Researcher: The target is a DUF1795 domain-containing protein from Streptomyces.

Target sequence: MDDARPRVSESAAHDARPLKGRPRVSDAVAGISYGIPEGWTAGDEEGLIPGFTSSVTRRMDAEGGSIVLAGKGEAVTRDQLRARAESAARSNAEFFYPDGTSRVEQSRAVEVGGRPAHTVVLRTTDKETGGEGHLRLTLVSVDDSRSAFLLGVVHPAGTEEAREADAVVESAGLL

Starting minibinder: EVRRRYVEVPLLVPDDKRGRLRFVFVDLNVEVDDGGRVTVEVLEVDGDADDEALQRRLERNLDPIVKFLFD

Folding the sequences together gives this model.
Amino acid sequence: MDDARPRVSESAAHDARPLKGRPRVSDAVAGISYGIPEGWTAGDEEGLIPGFTSSVTRRMDAEGGSIVLAGKGEAVTRDQLRARAESAARSNAEFFYPDGTSRVEQSRAVEVGGRPAHTVVLRTTDKETGGEGHLRLTLVSVDDSRSAFLLGVVHPAGTEEAREADAVVESAGLL
Amino acid sequence: EVRRRYVEVPLLVPDDKRGRLRFVFVDLNVEVDDGGRVTVEVLEVDGDADDEALQRRLERNLDPIVKFLFD
């Protein structure tokens, strides 16, 4: 029972990751891990578009849903993180919401496993339906040779599923 | 030479009944010929989607899908 109490830690606050005790996806290609919430399913790596290397989803029986995708990219410096994360978030918003619009709700520097990272949150609007979504992207400088991203896409916005998807992205750790 | 890849793509697509977006997974064969012409065959759709809306969303996303598959 030695680990029944949390240890006092001098780590940064973001080291206290959500989804403790949950199973994790280990994405060796991207160099990151992340938690799988209850009721979510890890996707099959095979068949995904090559830029996305793993995923977890919550498929709703009815409407909407949530997906978190991970992938790898080229090395990124601390000075490049914001621009690259914002560009990646907008590009993915255009992918999931063609001809739609988005506005930035957050764009801030963070850390993942002590490495520089940047998080962007967009509120998206679909042109065809007018529906609003929630998109969160965190880009991590994993090491000198690569970056990784975690992309959460939730439709509609403002659901419990959006909080769960945010928890997945926030649970990121280095391998 | 013709290049060919199988891929599963997540998309947000309006459904027939309420016009609400839902995630669908679409299994595709994508071919690119020597002239750069792209042929896409939809093998399976996992989810309930409006067929016309699905085609529009696939068409809008062809370039990024091809780029990811073939560089």

The structures and effects discussed here are a model's predictions, unverified by measurement.

The first mutant changes binder phenylalanine 23 to leucine, arginine 56 to tryptophan and leucine 69 to aspartate. On the target, Phe23 lies against Ile67, Phe96 and Val153, Arg56 pairs with Glu128, and Leu69 grazes Pro50. Does it attach better?

Modeller: No, it is predicted to attach far less well. No reliable bound arrangement emerges, so no single mutation can be blamed.

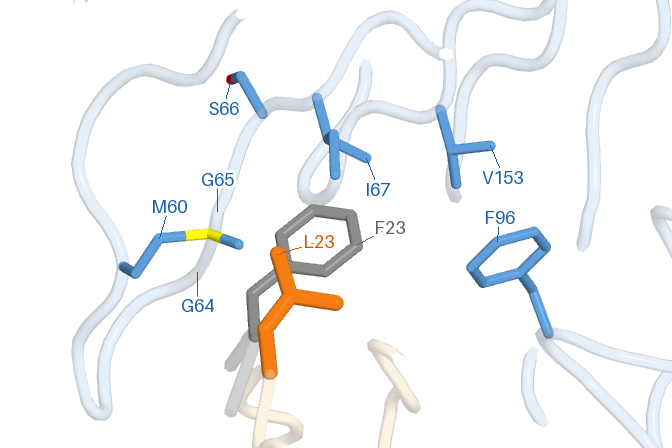
Phenylalanine 23 to leucine near Ile67, Phe96 and Val153, with the old side chain gray, the new orange and target residues blue. In every panel, a dashed line is a polar contact in that particular model; some don't hold up in repeat predictions, and the text doesn't count them.

Researcher: Helix residue Ile65 only brushes target Phe95. Is isoleucine 65 to tryptophan predicted to bind better?

Modeller: No, far worse. Trp65 rests on Phe95, but binder Val7 loses target Ile49. The large ring may crowd this patch.

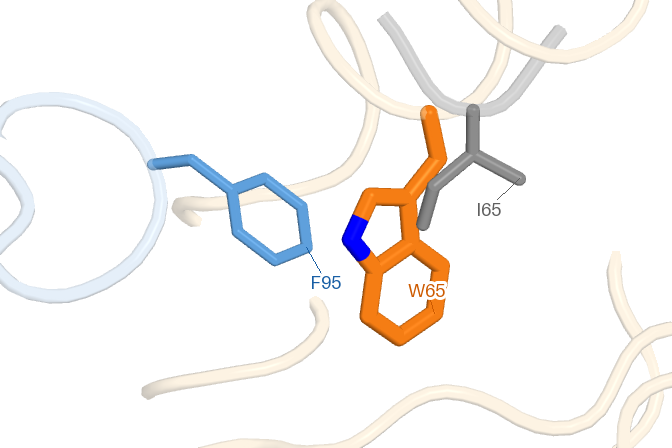
Isoleucine 65 to tryptophan beside target Phe95.

Researcher: Strand residues Leu12 and Leu21 both touch target Tyr97 and His155. How does binding shift with leucine 12 to tryptophan, leucine 21 to histidine and arginine 56 to lysine?

Modeller: Sharply downward, in the prediction. Trp12 and His21 hydrogen-bond to target His155 and Asp126 respectively, but Lys56 has no lasting partner. The binder moves and its Phe23 leaves target Phe96, suggesting a disturbed fit.

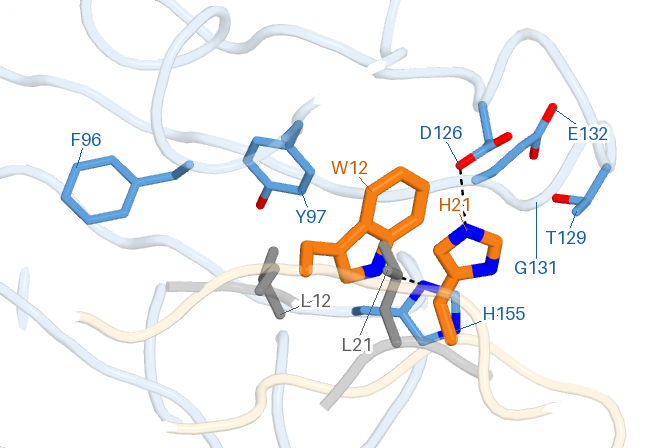
Leucine 12 to tryptophan and leucine 21 to histidine near target Tyr97, Asp126 and His155.

Researcher: Loop residue Arg18 has no stable contact, while helix residue Ala53 grazes target Glu128 and Phe68 covers target Ile49. Should I expect arginine 18 to glutamate, alanine 53 to asparagine and phenylalanine 68 to methionine to boost binding?

Modeller: No, expect little change. Glu18 and Asn53 hold nothing steadily. Met68 keeps Ile49 and adds target Phe95, perhaps offsetting losses elsewhere.

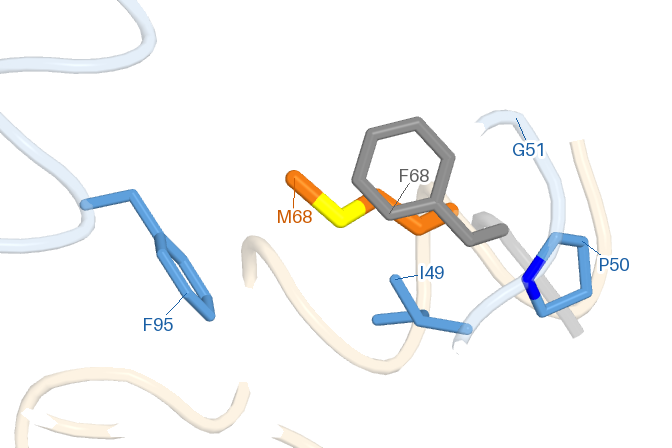
Phenylalanine 68 to methionine near target Ile49 and Phe95.

Researcher: Leu21 touches target Tyr97, Asp126, Thr129 and His155, and its backbone bonds to Gly64. Does leucine 21 to glutamine improve attachment?

Modeller: No, predicted attachment is much weaker. Gln21 keeps only Asp126 and His155, and binder Leu12 loses target Phe96. A polar amide probably suits this partly aromatic pocket poorly.

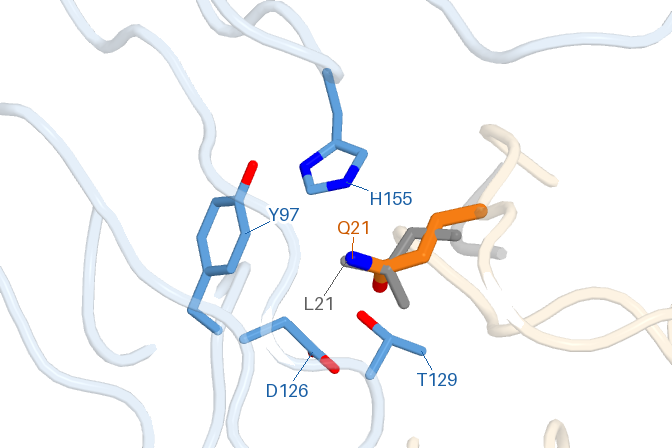
Leucine 21 to glutamine among target Tyr97, Asp126, Thr129 and His155.

Researcher: Strand residue Phe25 covers target Thr57 and Ile67. On the helix, Arg57 pairs with target Asp126 and Glu128, and Asn61 bonds to target Phe95's backbone. Is a mutant with phenylalanine 25 to aspartate, arginine 57 to asparagine, asparagine 61 to tyrosine and leucine 69 to phenylalanine predicted to be better?

Modeller: No, far worse, with no dependable placement. Losing both a hydrophobic contact and salt bridges could explain it.

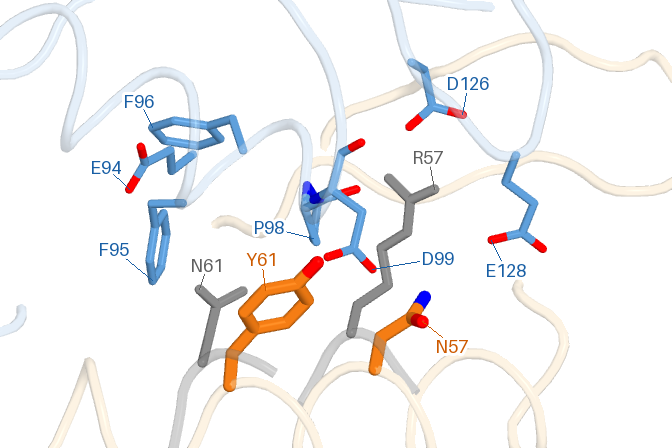
Asparagine 61 to tyrosine and arginine 57 to asparagine, overlaid on the parent's pose near target Phe95, Asp126 and Glu128.

Researcher: How does binding shift with phenylalanine 68 to tryptophan, where the old ring touches target Ile49?

Modeller: Predicted binding rises, and this becomes the parent sequence. Trp68 spans target Ile49 and Phe95. Methionine reaches both too, so the broader ring may be what helps.

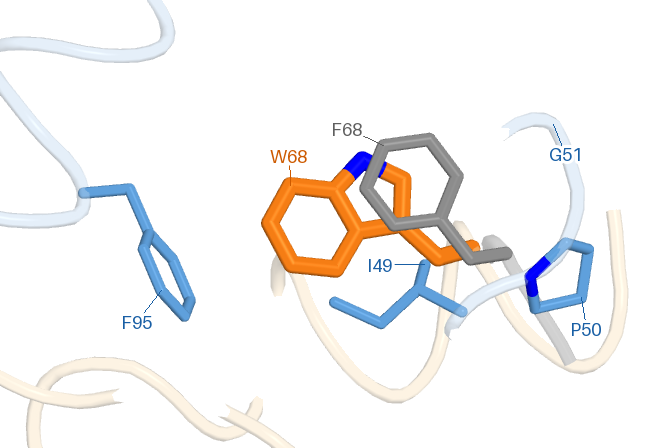
Phenylalanine 68 to tryptophan near target Ile49 and Phe95.

Researcher: On the second strand, Arg20 pairs with target Glu63, and Asn29 has no regular partner. Should I expect a boost from arginine 20 to lysine, phenylalanine 23 to leucine, asparagine 29 to glutamate and arginine 57 to lysine?

Modeller: No, expect a decline. Lys20 and Lys57 lose the salt bridges to target Glu63 and Glu128 respectively, a plausible cause. Leu23 gives up target Phe96 and Val153 but gains a backbone bond to Gly64. Glu29 remains unengaged.

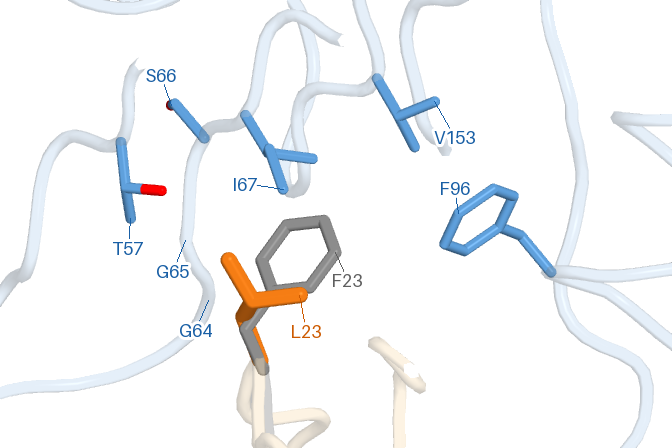
Phenylalanine 23 to leucine near target Gly64, Ile67 and Phe96.

Researcher: Glu8 pairs its backbone with target Gly47, helix residue Pro64 skims target Phe95, and Phe23 and Phe25 share target Ile67. Do glutamate 8 to arginine, phenylalanine 23 to leucine, phenylalanine 25 to tryptophan and proline 64 to histidine improve attachment?

Modeller: Yes, predicted attachment improves, and all four enter the parent sequence. Arg8 adds a bond to target Asp44's backbone, Leu23 bonds to target Gly64, Trp25 reaches target Leu48, and His64 hydrogen-bonds to target Ser91. Replacing proline may also steady the helix, though the credit cannot be divided.

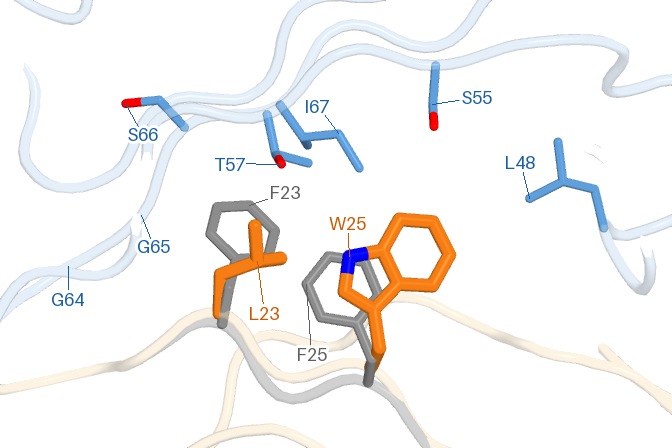
Phenylalanine 23 to leucine and phenylalanine 25 to tryptophan near target Leu48, Gly64 and Ile67.

Researcher: Strand residue Tyr6 rests on target Gly47. Is tyrosine 6 to arginine predicted to bind better?

Modeller: No, comparably. Arg6 scarcely reaches Gly47, so that contact probably matters little.

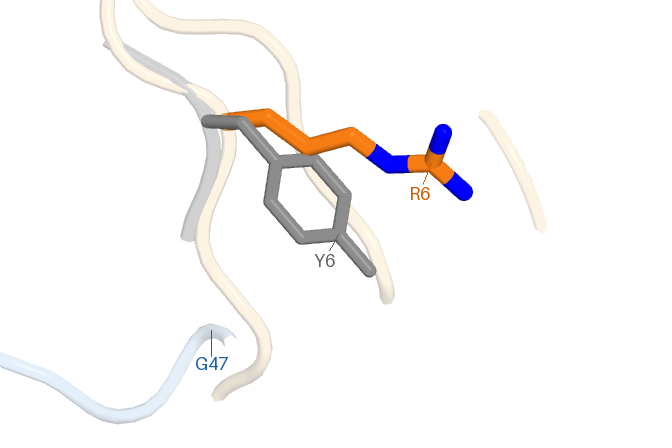
Tyrosine 6 to arginine beside target Gly47.

Researcher: Leu21 touches target Tyr97, Arg57 has its two acidic partners, and Leu69 now leans on target Pro50. How does binding shift with leucine 21 to isoleucine, arginine 57 to glutamate and leucine 69 to lysine?

Modeller: Steeply downward, as modelled. Ile21 loses Tyr97, while Lys69 keeps Pro50. Glu57 forfeits both salt bridges and is probably repelled by target Asp126 and Glu128.

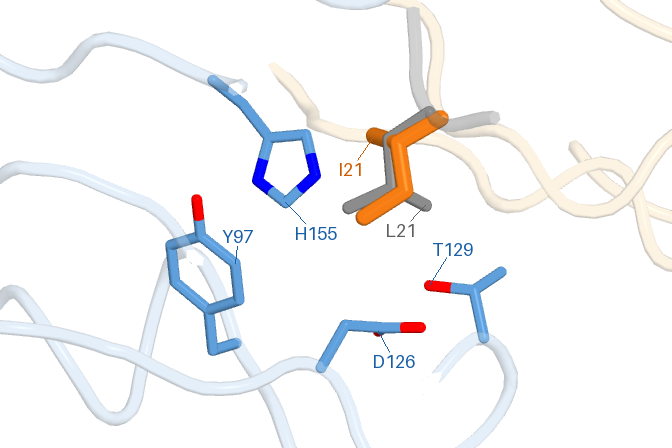
Leucine 21 to isoleucine near target Tyr97, Asp126 and His155.

Researcher: Helix residue Arg60 touches target Pro98 and pairs with Asp99. Should I expect arginine 60 to lysine to boost binding?

Modeller: No, expect about the same. Lys60 keeps both contacts, so either positive side chain seems adequate.

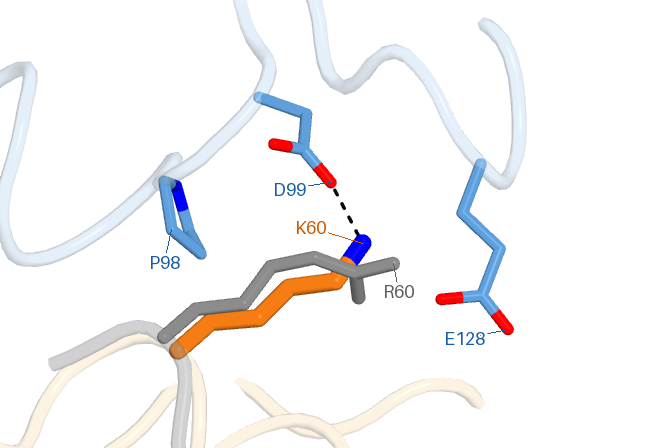
Arginine 60 to lysine near target Pro98 and Asp99.

Researcher: Arg8 bonds to target Asp44 and Gly47, Leu12 touches target Phe96, Tyr97 and His155, and Leu23 meets target Gly64, Gly65 and Ile67. Do arginine 8 to tyrosine, leucine 12 to threonine and leucine 23 to valine improve attachment?

Modeller: No, predicted attachment is far poorer. Of those partners, Tyr8 keeps only Gly47, Thr12 only Phe96 and Val23 only Ile67. The two shorter side chains probably leave gaps.

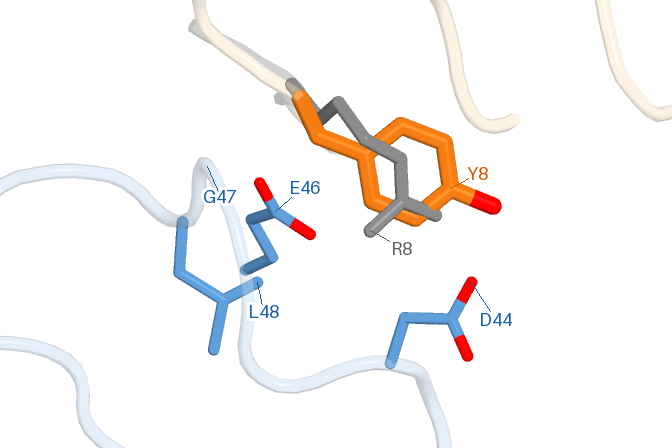
Arginine 8 to tyrosine near target Asp44 and Gly47.

Researcher: On the strands, Pro10 touches target Ile67 and Phe96, Gly19 grazes target Thr129, and Leu21 sits by target Tyr97. Is a mutant with proline 10 to phenylalanine, glycine 19 to histidine and leucine 21 to tyrosine predicted to be better?

Modeller: No, much worse. His19 and Tyr21 hydrogen-bond to target Thr129 and Asp126 respectively, but Phe10 trades Phe96 for target Leu69, and binder Leu12 loses target His155. The added bulk may spoil the packing.

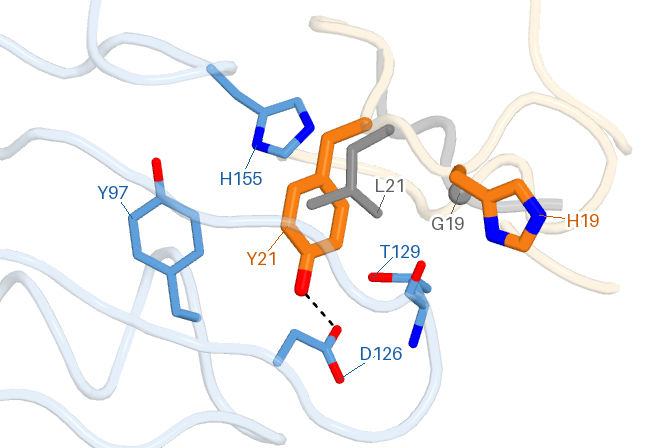
Leucine 21 to tyrosine and glycine 19 to histidine near target Tyr97, Asp126 and Thr129.

Researcher: How does binding shift with leucine 69 to phenylalanine alone, against target Pro50?

Modeller: The prediction moves downward. Phe69 keeps Pro50, but binder Ile65 loses target Phe95 and His64 loses a bond to target Ser91. The ring may nudge the helix.

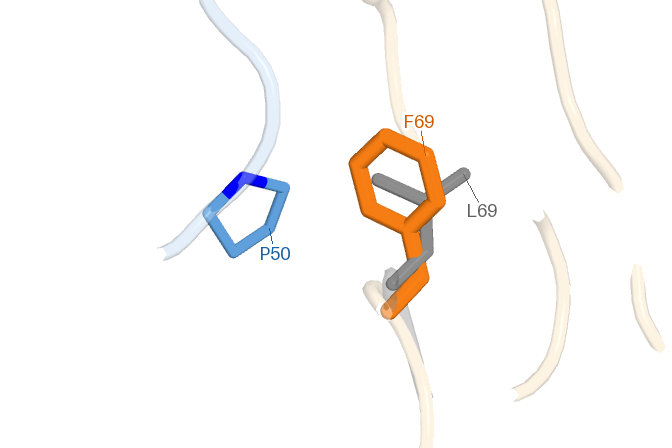
Leucine 69 to phenylalanine beside target Pro50.

Researcher: Asn61 and Ile65 touch target Phe95, and Leu69 touches target Pro50. Should I expect a boost from asparagine 61 to valine, isoleucine 65 to leucine and leucine 69 to isoleucine?

Modeller: Yes, a boost is predicted, and all three are kept. Val61 trades a hydrogen bond for packing on target Pro98, Leu65 spans target Ile49 and Phe95, and Ile69 only skims Pro50. Together they probably fit this nonpolar surface better.

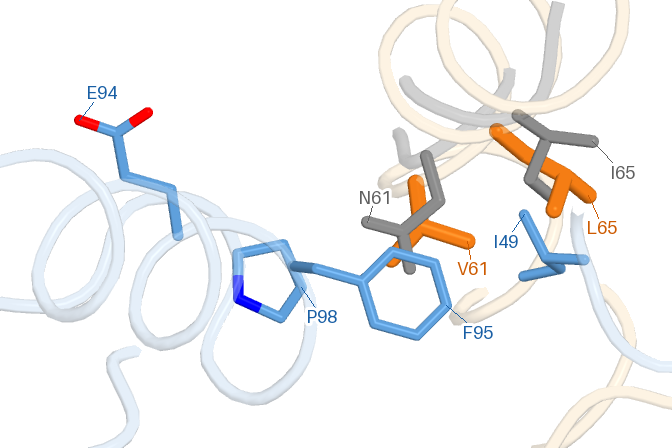
Asparagine 61 to valine and isoleucine 65 to leucine near target Ile49, Phe95 and Pro98.

Researcher: Which design is best overall, and what does this target want?

Modeller: That last mutant, predicted to bind far better than the start, with a confidently modelled interface.

Final sequence: EVRRRYVRVPLLVPDDKRGRLRLVWVDLNVEVDDGGRVTVEVLEVDGDADDEALQRRLERVLDHLVKWIFD

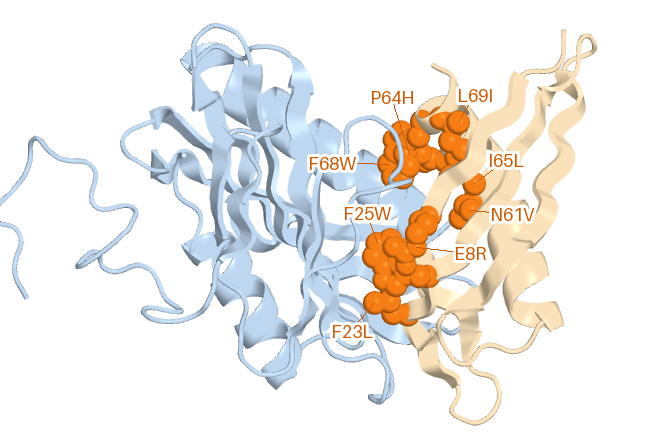
The final complex, with the target pale blue, the binder pale orange and changed side chains as orange spheres.

The predictions favor hydrophobic cover over target Ile49 and Phe95, from binder Val9, Val61, Leu65 and Trp68, with His64 bonding to target Ser91. Only Trp68's benefit is shown in isolation. On the strands, they favor Pro10, Leu23 and Trp25 around target Ile67, Leu12 and Leu21 against target Tyr97 and His155, and backbone pairing with target Gly47 and Gly64. Positive side chains at binder positions 20, 56, 57 and 60 complement the target's acidic loops, with lysine serving as well as arginine at 60.

They disfavor glutamine at binder position 21, tryptophan at 65 and phenylalanine at 69. Less certainly, since these mutations come in groups, avoid other replacements of Leu12 or Leu21, aspartate at 25 and removing the positive charge at 57.